The target is a bacterial DinB-like domain-containing protein.

Target sequence: MRHIQKPIVGEYPAYSHIYMDLMGDDGKVLEHLWSNFLKIREFVYSLPEEKLKYRYAKDKWTIKEILVHLIDDERIFAYRALRYARKDNTPLHGFDQDKYAKFSGANERSLESIFEEYEFVRKSTIALFKYLPEESFERSGKGIDYDGSIINKRTVRGLAYHIAGHELRHFNIIKERYVK

Starting minibinder sequence: SKKEKKREAKEIVREFLADEGGSKELRKFLRKDDDDDDFDFDDLIKDLRELDKNNAAPIDAAEILEFALKKVFGLK

Co-folded model of the target and the binder:
Amino acid sequence: MRHIQKPIVGEYPAYSHIYMDLMGDDGKVLEHLWSNFLKIREFVYSLPEEKLKYRYAKDKWTIKEILVHLIDDERIFAYRALRYARKDNTPLHGFDQDKYAKFSGANERSLESIFEEYEFVRKSTIALFKYLPEESFERSGKGIDYDGSIINKRTVRGLAYHIAGHELRHFNIIKERYVK
Amino acid sequence: SKKEKKREAKEIVREFLADEGGSKELRKFLRKDDDDDDFDFDDLIKDLRELDKNNAAPIDAAEILEFALKKVFGLK
């Protein structure tokens, strides 16, 4: 698929280094998005049913809540990427991840329904980045905090790599804290 | 300076919360203007861990700051 250069320092907020450090510098982020989705699905389907609602500490998310959070995060960050690619300079809000998970109904869903949604969103995300005009990837926009303050900007390729790194960090957390 | 590094560390956590949300207590703590010259990153991490007990997400403010200390400030 299309080569998308890894963003440089300044194309994403400093906190996102936790995600960017998980990404290689081969420009194959779209291939990685697809192969990592397949790896996550295979791994989660291999787990005993009782692990899917396990919480490693009081009130921490279940695996099902993590998966739905990955889908929510991808939709929101892909939405931001679309707007910035179109030169829409409107500062955009993030989301309240705990509130979204709380009201998601994730724990009442089958894995089949969750991974059906995850697959459709992932294919949509890949199609978005695959077919953007090349000059779009350096375009940027700003986030806005709850208090109305403007926070650090992200480029379109910064958002693509955030989606990829963010799910890898959560995948590592599933392996480290939910299984063993 | 320690005061400047304290401000930068809090800003990194604020950037995370702006994207992913956080409790009112955590946001209030980060807005607190403490002109204490005796800043200690270990104390800040400890305070964030206590506040993170009110958050359900596995990736939380303390983890973000611990990573930032290693990556951005070159600390262990």

Every structure and effect on binding described here comes from computation, not experiment.

The first design makes four binder substitutions: p.Ala18Tyr, p.Asn55Glu, p.Ala57Trp and p.Lys71His. Ala18 lies against target Asp145 and Ile151, the Asn55 and Ala57 backbones hydrogen-bond to target Lys60, and Lys71 pairs with target Asp21. The set weakens predicted binding. Tyr18 reaches target Arg80 and Leu92, but Glu55 disengages, Trp57 keeps only its Lys60 bond, and His71 drops the salt bridge, losses that probably outweigh the gain.

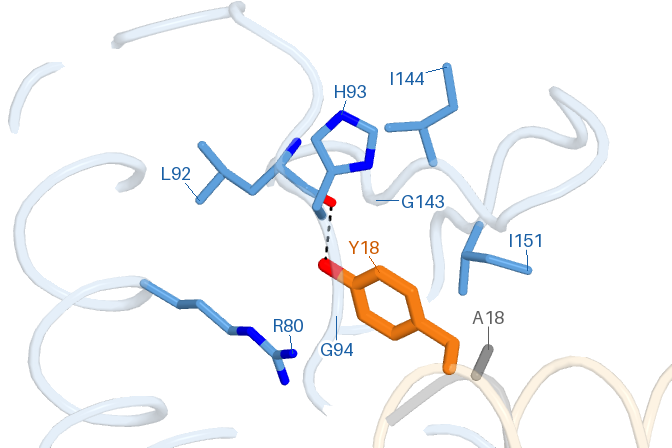
Binder p.Ala18Tyr near target Arg80, Leu92 and Ile151, with the old side chain gray, the new one orange and target residues blue. Each close-up shows one of several predicted models, with close polar atoms joined by dashes; a bond that most other predictions lack is treated as absent in the text.

Next come p.Arg14Lys, p.Glu15Lys, p.Ala56Val and p.Phe67Leu, at residues whose target partners include Asp145, Tyr15, Trp61 and Ile18, respectively. The bottom line is much poorer predicted binding. The binder cannot be placed reliably, so contacts cannot explain the loss.

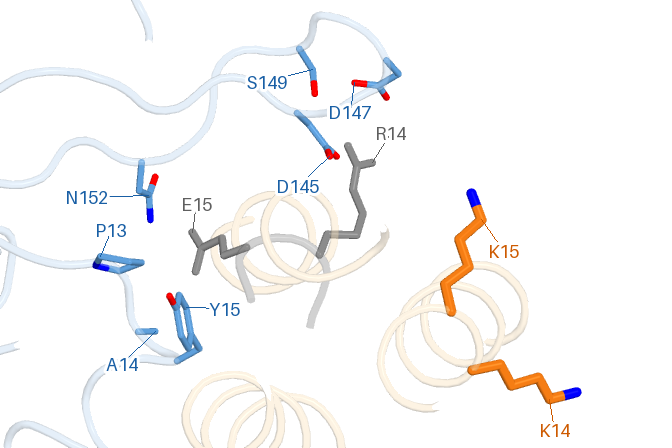
Binder p.Glu15Lys and p.Arg14Lys, overlaid on the earlier pose near target Tyr15 and Asp145.

On its own, p.Pro58Leu replaces a loop proline nestled among target Tyr56, Trp61, Ile66 and Ile173. This binder is predicted to fall far short of the starting design. Leu58 only grazes target Lys60 and Trp61, suggesting that this loop cannot seat the longer side chain.

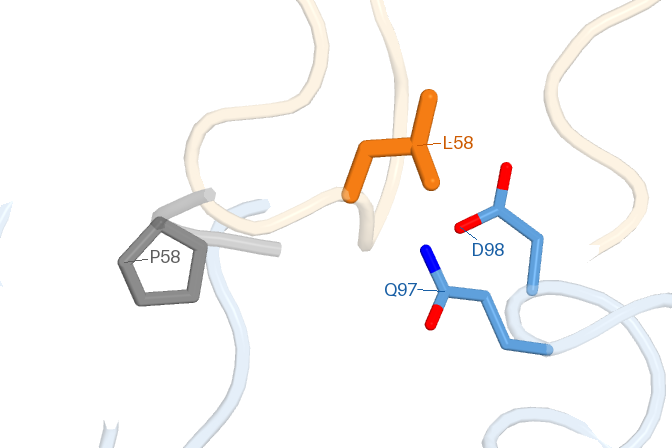
Binder p.Pro58Leu near target Gln97 and Asp98, with the old binder overlaid on the new pose.

With p.Glu15Tyr, a ring replaces a first-helix glutamate resting on target Pro13, Tyr15 and Asn152. The substitution greatly weakens modelled binding. The tyrosine trades target Asn152 for Ile151, and binder residues 57 to 59 lose some packing, perhaps because the added bulk nudges the whole binder.

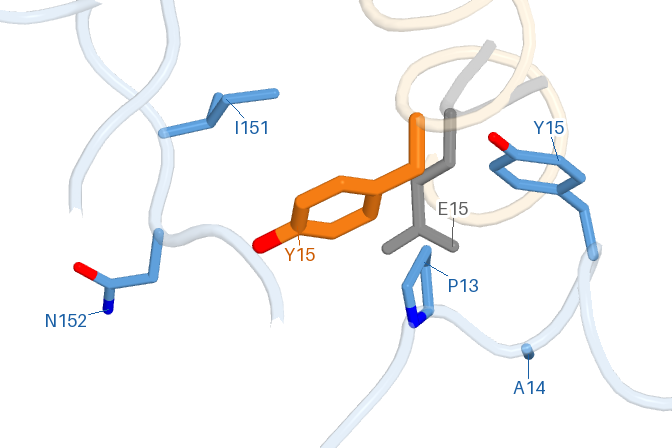
Binder p.Glu15Tyr beside target Pro13, Tyr15 and Asn152.

At the same site, p.Glu15Leu offers those target residues an aliphatic side chain. The result is far poorer predicted binding. Leucine touches target Pro13 and Ile151 but leaves Tyr15 and Asn152. Since ring and branched chain both suffer, glutamate's carboxylate probably matters beyond size alone.

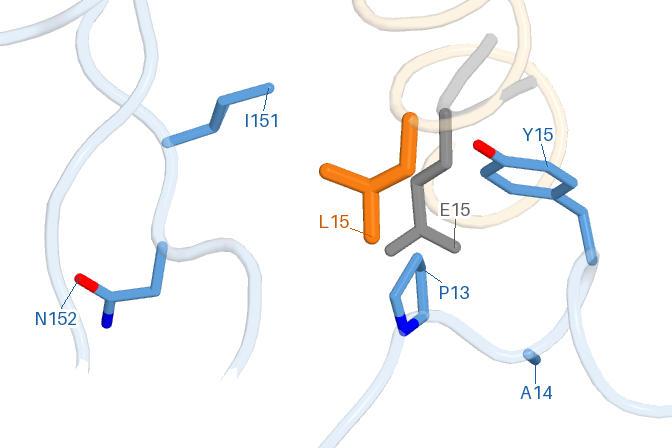
Binder p.Glu15Leu beside target Pro13, Tyr15 and Ile151.

Another design combines p.Gly21Ala, p.Asn55Gln, p.Ile59Val and p.Phe67Gly. The Gly21 and Asn55 backbones bond to target Phe95 and Lys60, Ile59 sits among target Tyr19, Arg169, His170 and Ile173, and Phe67 covers target His17 and Ile18. In the prediction, it badly underperforms the starting design. Val59 merely brushes target His170 and Gly67 holds nothing, so lost hydrophobic packing is a likely cause.

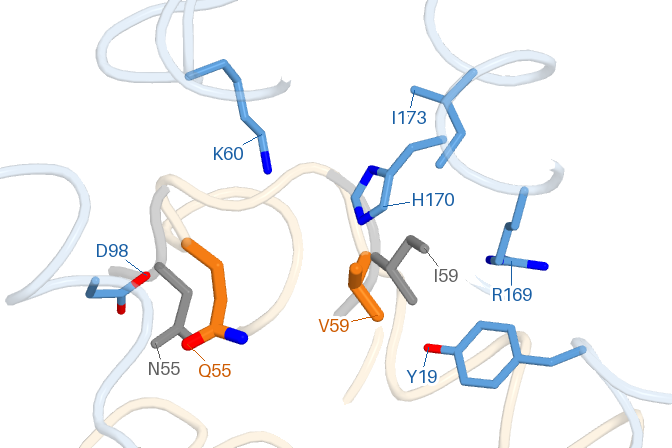
Binder p.Ile59Val and p.Asn55Gln with target Tyr19, Lys60 and His170.

Now take p.Ile12Leu, p.Asp19Ala, p.Ala56Glu and p.Ala57Ser. Ile12 touches target Ala14 and Tyr15, Asp19 forms salt bridges with target Arg80 and Arg154, and Ala56 and Ala57 lean on target Trp61. Together the substitutions sharply weaken predicted binding. No dependable pose emerges. Removing the arginines' partner is a plausible cause, though it is not isolated.

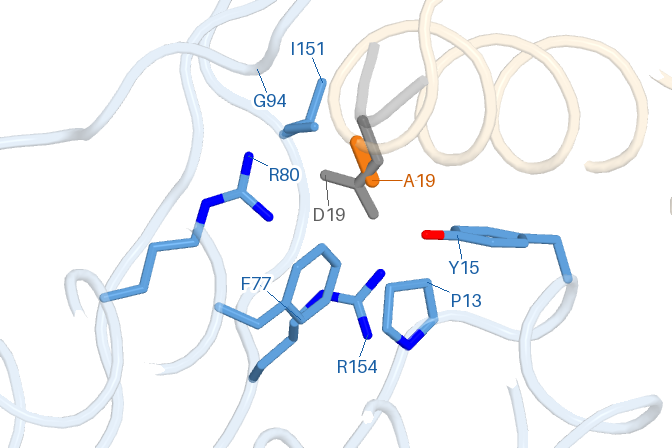
Binder p.Asp19Ala facing target Tyr15, Arg80 and Arg154.

The p.Asp19Ala substitution recurs with p.Ile12Tyr, p.Pro58Ile and p.Phe67Pro, changing residues that meet the same arginines and target Tyr15, Trp61 and Ile18. The upshot is much poorer computed binding. The placement is again uncertain. Besides the missing carboxylate, proline could disrupt the binder's fourth helix.

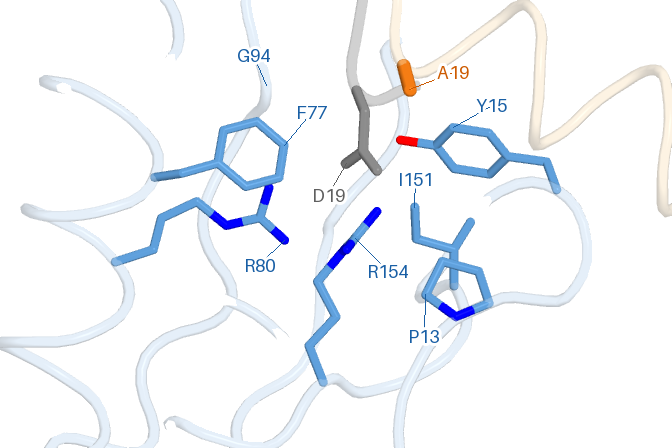
Binder p.Asp19Ala, overlaid on the earlier pose near target Arg80 and Arg154.

The next design carries p.Glu11Gln, p.Lys32Glu, p.Ala56Gly and p.Pro58Leu. Glu11 and Lys32 have no lasting target contacts, while Ala56 and Pro58 both rest on target Trp61. It is predicted to outperform the start and becomes the best design so far, with all four substitutions carried forward. Leu58 fits among target Tyr56, Ile66, His170, Ile173 and Tyr178, and Gly56 keeps the backbone bonds to target Trp61 and Asp98. Gln11 skims target Ile151, and Glu32 stays free. Since p.Pro58Leu alone fares badly, context matters: flexible glycine may let the leucine settle, though no design isolates that effect.

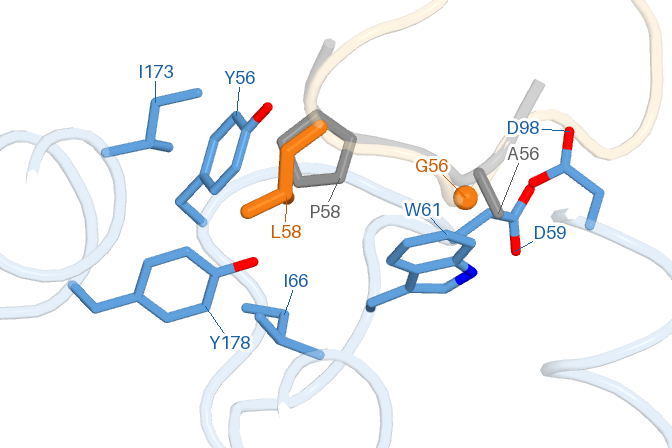
Binder p.Pro58Leu and p.Ala56Gly among target Tyr56, Trp61, Ile66 and Tyr178.

Onto this background go p.Arg14Glu, p.Lys24Phe, p.Ala57Tyr and p.Leu58Glu. Here Arg14 pairs with target Asp147, Lys24 is unengaged, Ala57 touches target Trp61 and Gln97, and Leu58 fills its pocket. The combination greatly weakens predicted binding. Glu14 loses the salt bridge and Tyr57 packs against target Asp98 instead. Glu58 hydrogen-bonds to target Trp61 and Tyr178, which may not repay putting a charge in a largely nonpolar pocket.

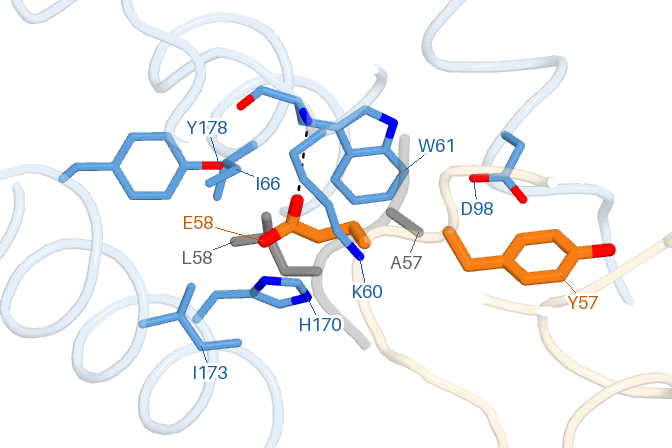
Binder p.Leu58Glu and p.Ala57Tyr with target Trp61, Asp98 and Tyr178.

By itself, p.Ala57Ser adds a hydroxyl to the methyl lying against target Trp61 and Gln97. The verdict is poorer predicted binding. Serine keeps the same partners, but binder Ile59 loses its backbone bond to target Gln97, hinting that the hydroxyl disturbs a snug loop.

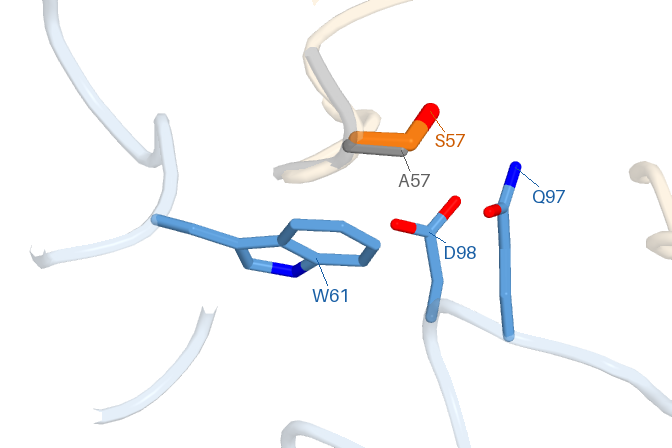
Binder p.Ala57Ser beside target Trp61, Gln97 and Asp98.

In p.Asp60Thr, a neutral residue replaces the salt-bridge partner of target Lys60. As modelled, the binder underperforms the best design so far. Threonine hardly reaches the lysine, so the lost charge pair is the simplest explanation.

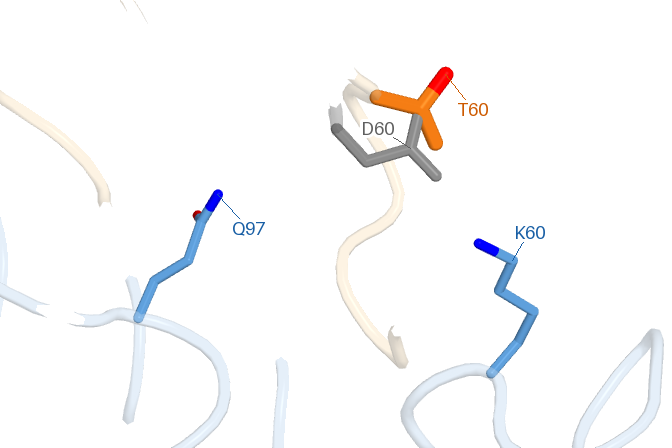
Binder p.Asp60Thr near target Lys60 and Gln97.

With p.Phe67Gln, an amide replaces the ring covering target His17 and Ile18. This strongly weakens predicted binding. Glutamine retains only Ile18, the pose shifts, and binder Ile12 leaves target Tyr15. The ring probably helps set the whole binder's orientation.

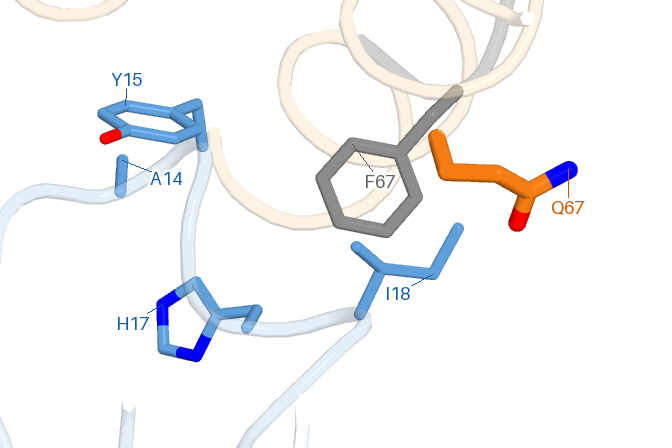
Binder p.Phe67Gln beside target His17 and Ile18.

Back in the loop, p.Gly56Asp adds a side chain where the backbone bonds to target Trp61 and Asp98. The net effect is poorer computed binding. Those bonds survive, but the carboxylate sits near target Asp59 and Asp98, which likely repel it.

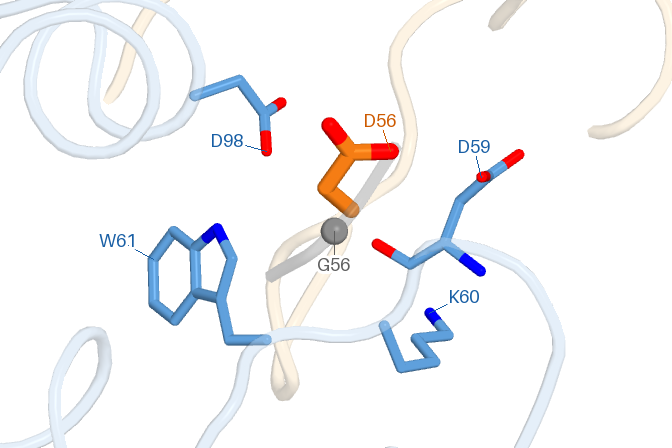
Binder p.Gly56Asp near target Asp59, Trp61 and Asp98.

In the first helix, p.Phe16Leu replaces a ring resting against target Tyr15. The binder is predicted to trail the best design so far by a wide margin. Leucine still touches that tyrosine, but binder Arg27 and Arg31 lose their salt bridges to target Asp145 and Asp147. The larger ring may position the binder for those pairings.

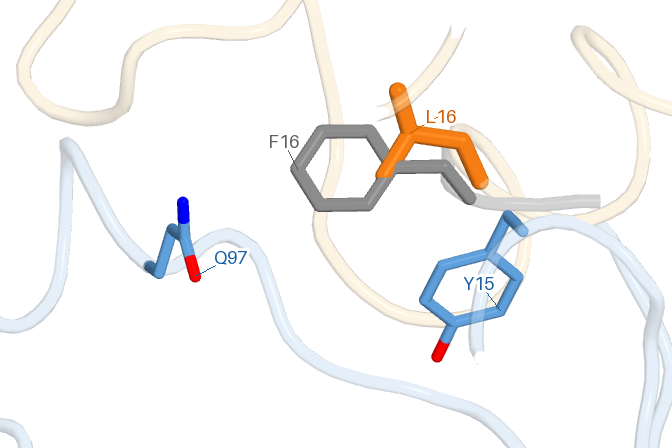
Binder p.Phe16Leu with target Tyr15 and Gln97.

The p.Asn55Ser substitution shortens a residue that now only brushes target Asp59, Lys60 and Asp98. It improves predicted binding and is carried forward. Ser55 hydrogen-bonds to target Asp98 and, through its backbone, to Lys60, while binder Leu58 gains contact with target Trp61. The short hydroxyl side chain seems well placed to secure the loop.

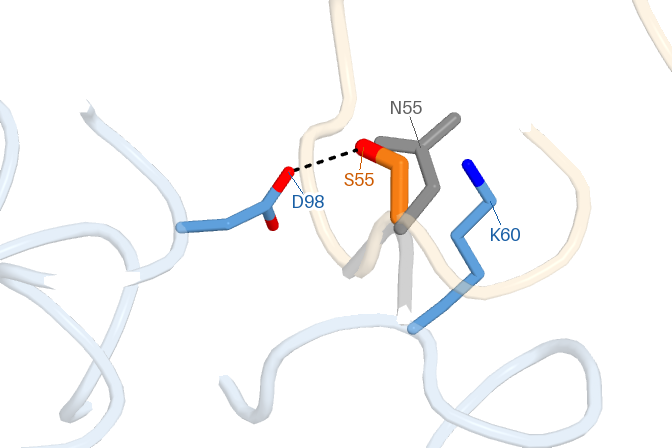
Binder p.Asn55Ser beside target Lys60 and Asp98.

Then come p.Asn54Arg, p.Ser55Glu, p.Leu58Met and p.Glu63Asp. Asn54 grazes target Asp59, Ser55 bonds to target Asp98, Leu58 occupies its pocket, and Glu63 pairs with target Arg177. The bottom line is far poorer predicted binding. Asp63 pairs with target Arg169 and Arg177, but Arg54 and Glu55 hold nothing and Met58 leaves the pocket. Repulsion between Glu55 and the target's nearby aspartates may help dislodge the loop.

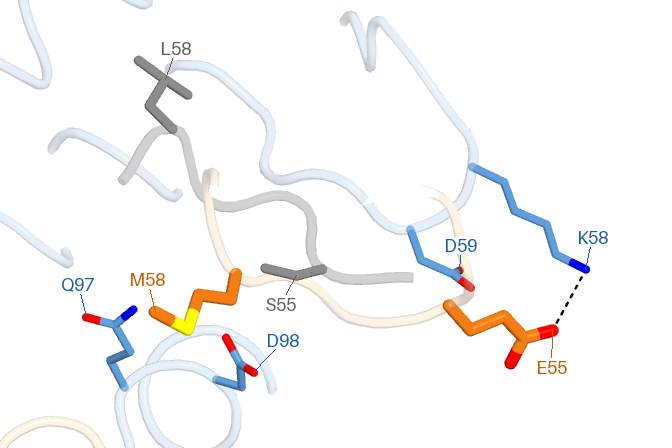
Binder p.Leu58Met and p.Ser55Glu near target Asp59 and Asp98, with the old binder overlaid on the new pose.

The best design overall carries p.Glu11Gln, p.Lys32Glu, p.Asn55Ser, p.Ala56Gly and p.Pro58Leu. It has a confidently modelled interface and is predicted to bind far better than the start.

Final sequence: SKKEKKREAKQIVREFLADEGGSKELRKFLREDDDDDDFDFDDLIKDLRELDKNSGALIDAAEILEFALKKVFGLK

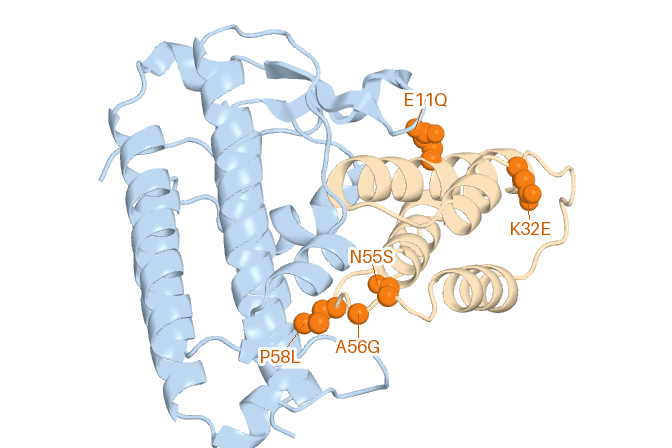
The final complex, with the target pale blue, the binder pale orange and side chains that differ from the start as orange spheres.

For this target, the predictions favor a binder that grips with both helices and a loop. On the binder's helices, they favor glutamate at 15 and phenylalanines at 16 and 67, against the target's stretch from Pro13 to Ile18. Binder Asp19, paired with target Arg80 and Arg154, also looks worth keeping, although it is never changed alone.

In the binder's loop, they favor small residues (Ser55, Gly56 and Ala57), then hydrophobic Leu58 and Ile59 against target His170 and Ile173, then Asp60 to meet target Lys60. Leucine at 58 is favored only in company, possibly that of Gly56. The predictions argue against acids at 55 or 56, anything larger than alanine at 57, tyrosine or leucine at 15, and giving up either phenylalanine.